A binder for this site on the DUF3806 domain-containing protein from Pseudomonadota had to cover hydrophobic side chains spread over helices and loops, while accommodating the charges and exposed backbone among them. All structures and binding effects described here came from computation, not experiment.

Target sequence: MTISEKKENFEFWLMDMDAAIDSFISRISLEDKSKLDFSIDSLCTIENWILQNYSSSDEVKNMSNSQMVDGAARYIGETFRKILGGKWFIDYSDKDNVFFGLPQLKDMKNQKAQICPLTLVSASASRRKGNFLINILRSHLK

Starting 63-residue helical minibinder: MSRFLKNEKNLKPEELAVAEAWEEFRGLKERIRRYLRRRREEGGDDEDEALEEMLKEELKALR

Here is the predicted structure of the unmutated complex.
Amino acid sequence: MTISEKKENFEFWLMDMDAAIDSFISRISLEDKSKLDFSIDSLCTIENWILQNYSSSDEVKNMSNSQMVDGAARYIGETFRKILGGKWFIDYSDKDNVFFGLPQLKDMKNQKAQICPLTLVSASASRRKGNFLINILRSHLK
Amino acid sequence: MSRFLKNEKNLKPEELAVAEAWEEFRGLKERIRRYLRRRREEGGDDEDEALEEMLKEELKALR
């Protein structure tokens, strides 16, 4: 698959954002559905869901979990974007970029770190903190 | 549009994007190690620990 075709697929991935998130929310437990409102506090809700469903970063990276993990990553990224501004982007040109070929966020308020929502899901599952995602977002507010 | 109809796996473009991302997601450990080595950071073999070090290093500019 060419770089041009991969970029086109990413554009379709972006166009599918709202539908993919709606599908994800429709498939999770009833208790969490109403709390996933793209608020700052909802980052604890989505992180708790991750901790309940995945015991390790290896489980998050398993291709069999890709549909639900992609949904969670989209939700986290859209929550960040709605609060901090910025854009989704993907890099297919610099293989030395740590997040080459992974959907990322750029131009967020006070952004100094590369932010890749997929790796935020896997890190949440590994570190088991419960407040990992919300604290990353808060670091961009001040 | 016809390119999507010719996909042997019947995957839509947005589903192909997910599959392509997962190929990169699996190889992330080595890329994080290279990042930390270039910045003279002490990273272990634990990918999640290395990712935290990378975030901590990049977040220094915020504090």

The first variant changed the binder's phenylalanine 4 to aspartate, glutamate 14 to arginine and alanine 61 to valine. Phe4 had no lasting partner, Glu14 in helix 2 lay against target Phe12 and the similarly charged Asp16, and Ala61 grazed target Lys112. The swaps made predicted binding weaker. Arg14 formed a salt bridge with target Asp16, but that evidently could not carry the set, whose other new residues made no stable contact.

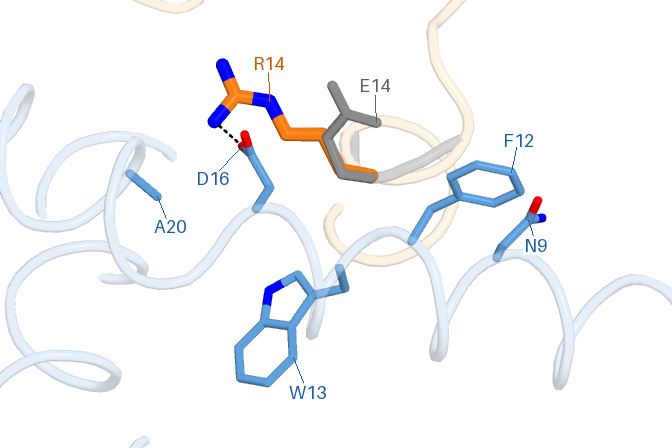
Glutamate 14 to arginine near target Phe12 and Asp16, with the old side chain gray, the new one orange and target residues blue. The close-ups each come from a single predicted structure, whose polar contacts are dashed; some don't hold up in repeat predictions, and the text doesn't count them.

Glutamate 14 to glutamine came with alanine 17 to valine and tyrosine 35 to tryptophan, all in helix 2. Ala17 had touched target Asn9 and Trp13, and Tyr35 target Val98. This made for a better predicted binder, which became the working design. Gln14 met target Trp13 and Asp16, Val17 added target Phe10, and Trp35 kept the same partner. Less charge repulsion and fuller packing may both have helped.

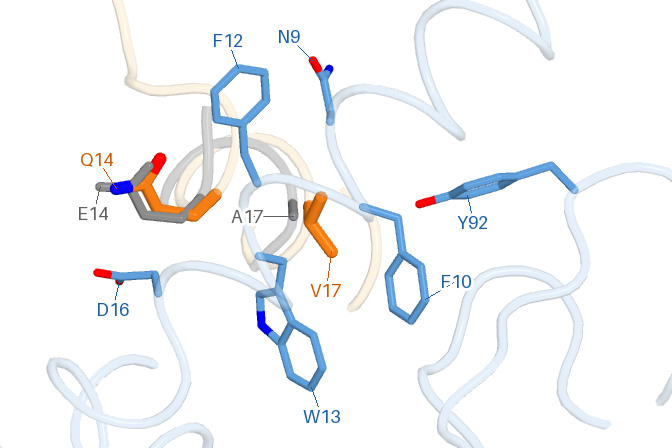
Glutamate 14 to glutamine and alanine 17 to valine near target Phe10, Trp13 and Asp16.

Next came glutamine 14 to asparagine and glutamate 24 to aspartate. Glu24, in helix 2, had rested on target Phe100 and Leu102. With these swaps, binding was expected to weaken. Asn14 gained a hydrogen bond to target Asp16, but Asp24 lost target Phe100, so reach may have mattered more than the added bond.

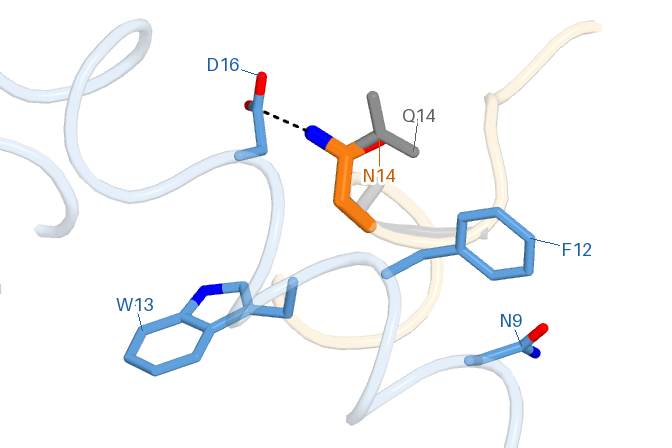
Glutamine 14 to asparagine beside target Trp13 and Asp16.

Valine 18 to isoleucine was paired with glutamate 47 to aspartate. Val18 had leaned on target Asp70, while Glu47 in helix 3 had no regular partner. The prediction called binding improved, and both swaps were kept. Ile18 stayed on target Asp70 and Asp47 brushed target Lys112, changes too small to explain the gain.

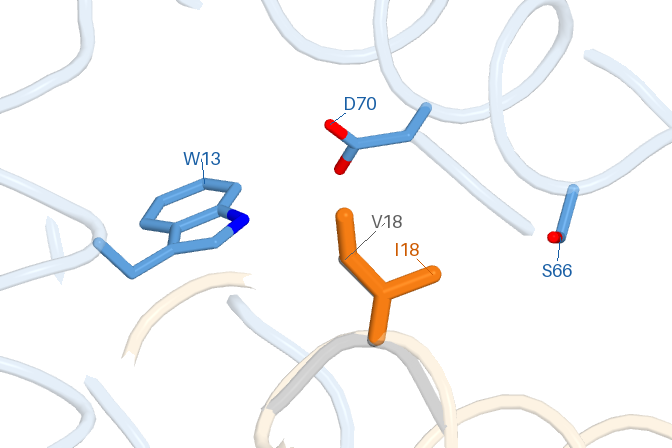
Valine 18 to isoleucine near target Trp13, Ser66 and Asp70.

Glutamate 20 to aspartate and methionine 54 to leucine altered two lightly engaged residues, the first near target Met1 and Lys6, the second near target Gln114 and Arg127. The computed effect was negative. Asp20 only skimmed target Lys6, and Leu54 target Gln114 and Phe132. Branched leucine might have fitted less well than flexible methionine, though such faint contacts settled little.

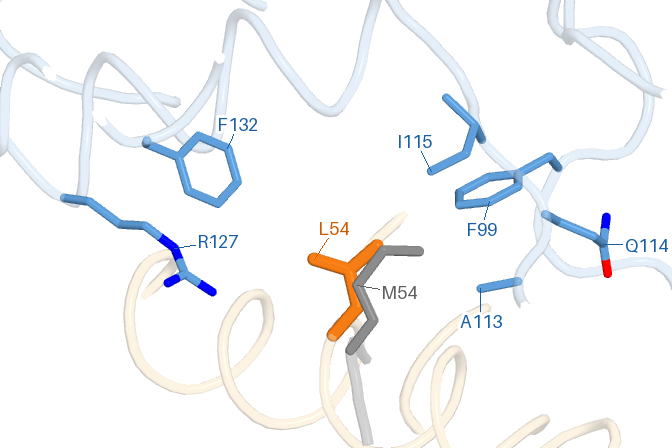
Methionine 54 to leucine near target Gln114, Arg127 and Phe132.

Another variant combined arginine 38 to histidine with alanine 61 to tyrosine. Arg38 had held target Asp96 through a salt bridge and a backbone hydrogen bond, while Ala61 just reached target Ser126 and Arg127. The pair made little difference to predicted binding and was set aside. His38 disengaged, whereas Tyr61 settled against both neighbours, possibly offsetting the loss.

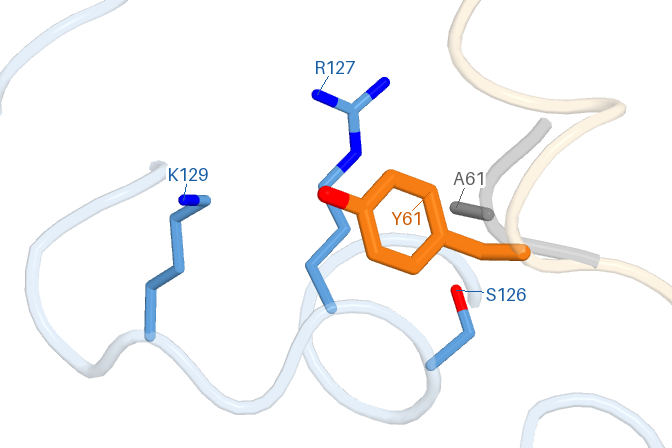
Alanine 61 to tyrosine beside target Ser126 and Arg127.

Glutamine 14 to glutamate was tried with phenylalanine 25 to tryptophan. Gln14 had adjoined target Trp13 and Asp16, and Phe25, midway along helix 2, sat among target Val60, Lys61, Leu118, Thr119 and Ser122. The modelled result was a worse binder. Glu14 restored the like-charge pairing, and Trp25 added target Val69 while binder Glu24 and Leu28 lost target Leu102 and Thr119, respectively. Repulsion, crowding or both could have been responsible.

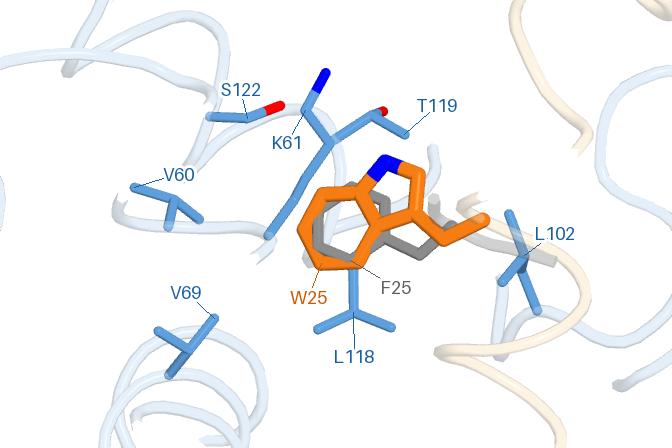
Phenylalanine 25 to tryptophan among target Val60, Val69, Leu118 and Thr119.

In helix 3, leucine 51 to glutamine accompanied glutamate 58 to isoleucine. Leu51 had touched target Phe99 and Gln114, and Glu58 had touched target Ala123 and formed a salt bridge with Arg127. Once both were introduced, binding was predicted to improve, and they joined the working design. Gln51 met target Ala113 and hydrogen-bonded to the Gln114 backbone, while Ile58 found target Leu120. Matching an amide to backbone and a hydrocarbon to leucine plausibly helped, though neither was tested alone.

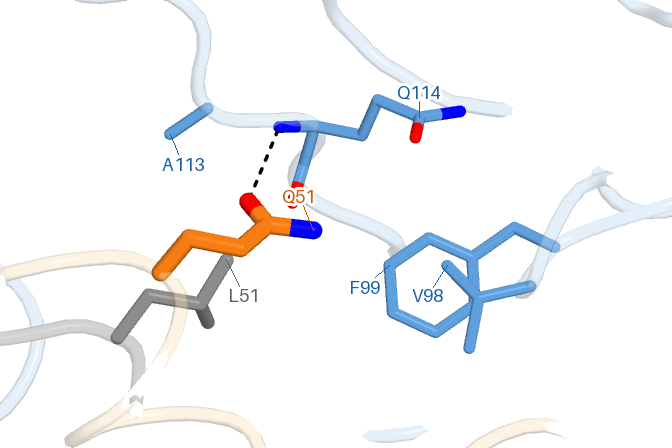
Leucine 51 to glutamine near target Ala113 and Gln114, with the earlier binder overlaid on the new pose.

Glutamate 49 to alanine and alanine 50 to proline followed. Glu49 had formed a salt bridge with target Lys142, and Ala50 lay against target His140. Computed binding was judged about level with the working design, which stood. Pro50 kept its neighbour and the salt bridge vanished, suggesting that the ion pair was dispensable.

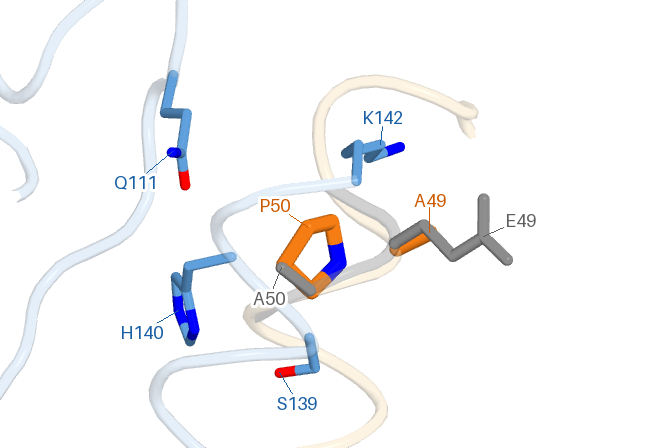
Alanine 50 to proline and glutamate 49 to alanine near target His140 and Lys142.

Phenylalanine 4 to methionine, glutamate 20 to asparagine and isoleucine 58 to methionine replaced residues touching target Phe12, Lys6 and Leu120, respectively. The predicted effect was neutral, and none was kept. Met4 let go, Asn20 made only glancing contacts, and Met58 shifted to target Phe99 and Thr119, perhaps trading one nonpolar contact surface for another.

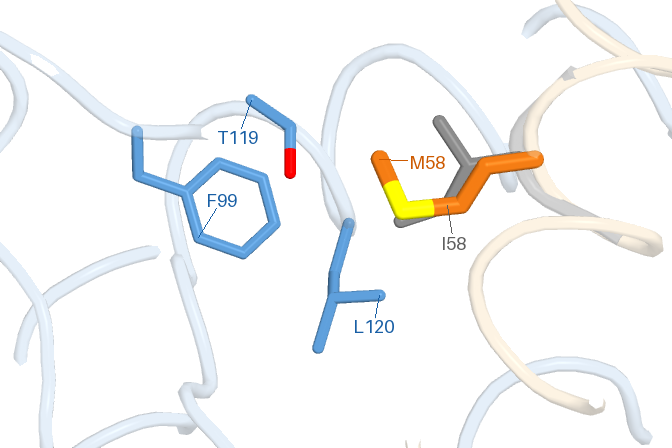
Isoleucine 58 to methionine near target Phe99, Thr119 and Leu120.

Glutamate 20 to aspartate returned with leucine 28 to isoleucine. Glu20 had rested on target Lys6, and Leu28 on target Phe99. These swaps left modelled binding much the same and were not adopted. Asp20 loosened its contact, while Ile28 added target Thr119. This tolerance hinted that leucine at binder position 54 had caused the earlier loss.

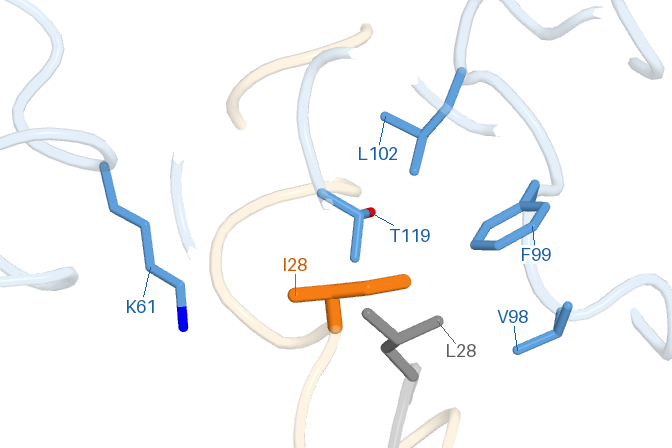
Leucine 28 to isoleucine beside target Phe99 and Thr119.

Glutamate 24 to isoleucine was combined with glutamine 51 to serine. Glu24 had lain along target Phe100 and Gly101, and Gln51 had bonded to the target's Gln114 backbone. They made for a poorer predicted binder. Ser51 kept that bond and Ile24 added target Leu102, but binder Phe25 lost Leu102 and binder Ile18 lost target Leu118. Disturbed packing nearby was a possible cause.

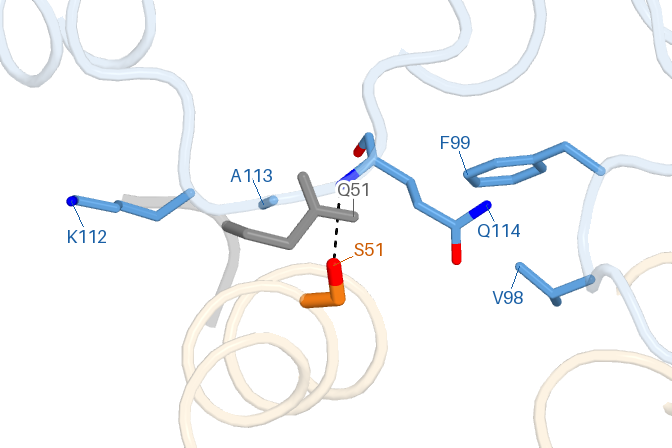
Glutamine 51 to serine beside target Ala113 and Gln114.

A helix 2 variant changed glutamate 15 to isoleucine, alanine 21 to glutamine and arginine 31 to phenylalanine. Glu15 had brushed target Met63 and Ser66, Ala21 had just reached target Gly101, Leu102, Pro103 and Leu118, and Arg31 had hydrogen-bonded to the target backbone at Asn97 and Val98. With all three introduced, binding was expected to weaken greatly. Ile15 lost touch, Gln21 pressed against target Leu102 and Pro103, and Phe31 stayed on target Val98 without hydrogen bonds. Lost backbone bonding and crowding were both plausible causes.

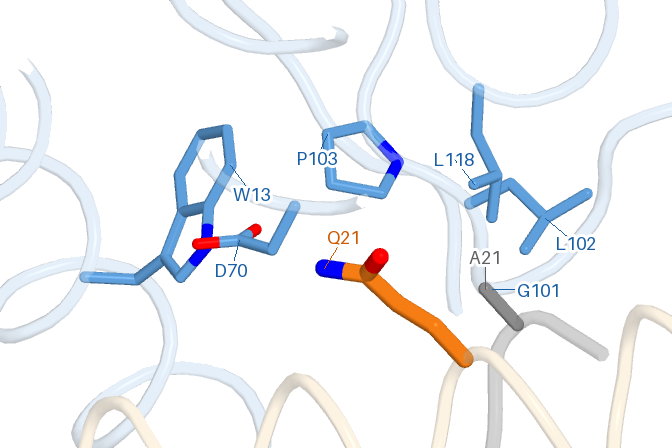
Alanine 21 to glutamine near target Leu102, Pro103 and Leu118.

Tryptophan 22 to leucine came with glutamine 51 to methionine. Trp22 had covered target Val60, Lys61 and Leu118, and Gln51 had engaged target Ala113 and Gln114. The prediction placed binding below that of the working design. Leu22 moved to target Met63 and Ser66, and Met51 kept its neighbours without the hydrogen bond. Either the missing ring or the missing amide could have accounted for it.

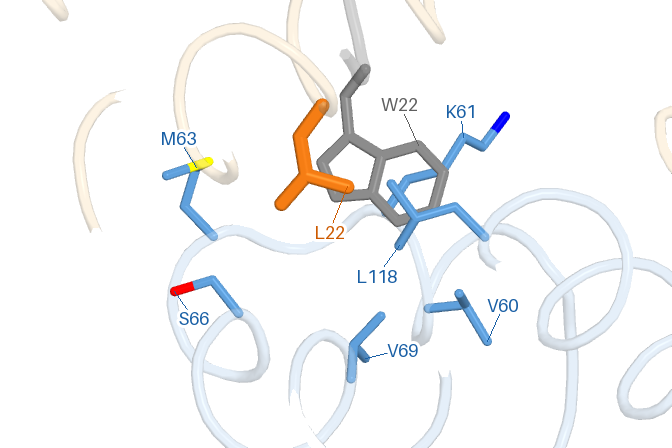
Tryptophan 22 to leucine among target Val60, Lys61, Met63 and Ser66.

Alanine 21 to glycine was paired with aspartate 48 to phenylalanine. Ala21 had skirted the target's Gly101 loop and Leu118, and Asp48 had grazed target Lys112. The computed effect was neutral, so the working design stood. Gly21 remained lightly engaged and Phe48 lay against target Lys112, small changes that may have cancelled.

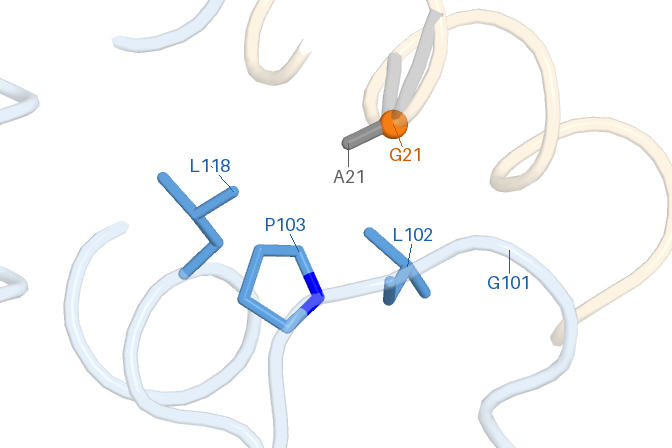
Alanine 21 to glycine near target Gly101 and Leu102.

Valine 17 to serine was tried with alanine 61 to glutamine. Val17 had contacted target Asn9, Trp13 and Pro103, while Ala61 met target Ala123 and Arg127 and made a backbone hydrogen bond to Ser126. The swaps made predicted binding weaker. Gln61 preserved those contacts, but Ser17 lost target Pro103, pointing tentatively to reduced hydrophobic packing.

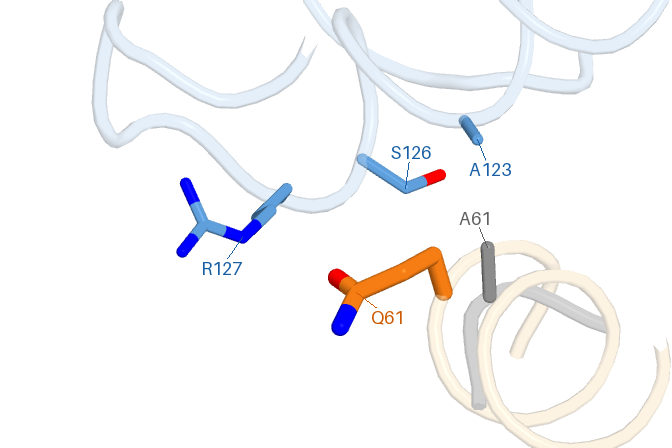
Alanine 61 to glutamine near target Ala123, Ser126 and Arg127.

The best design carried Gln14, Val17, Ile18, Trp35, Asp47, Gln51 and Ile58. It was predicted to bind far better than the start, with a confidently modelled interface.

Final sequence: MSRFLKNEKNLKPQELVIAEAWEEFRGLKERIRRWLRRRREEGGDDDDEAQEEMLKEILKALR

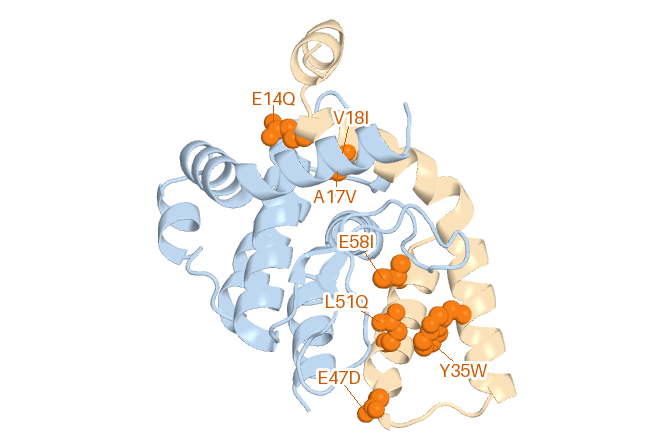
The final complex, with the target pale blue, the binder pale orange and side chains changed from the start as orange spheres.

Overall, the predictions favored a largely hydrophobic face on binder helix 2: Val17 against target Trp13 and Pro103, Ile18 and Trp22 against target Leu118, Phe25 against target Leu102 and Thr119, and leucine or isoleucine at 28 against target Phe99. On helix 3, they favored Met54 by target Phe99 and Ile115, and a nonpolar residue at 58. The preferred polar residues were neutral Gln14 near target Asp16, and Arg31 and Gln51 bonding to target backbone, whereas several salt bridges appeared expendable.

Because swaps always came in groups, each preference remained an inference. With that caveat, the predictions argued against a charge at binder position 14, serine at 17, bulk at 21, a smaller residue at 22, a larger ring at 25, and replacing Glu24 or Arg31.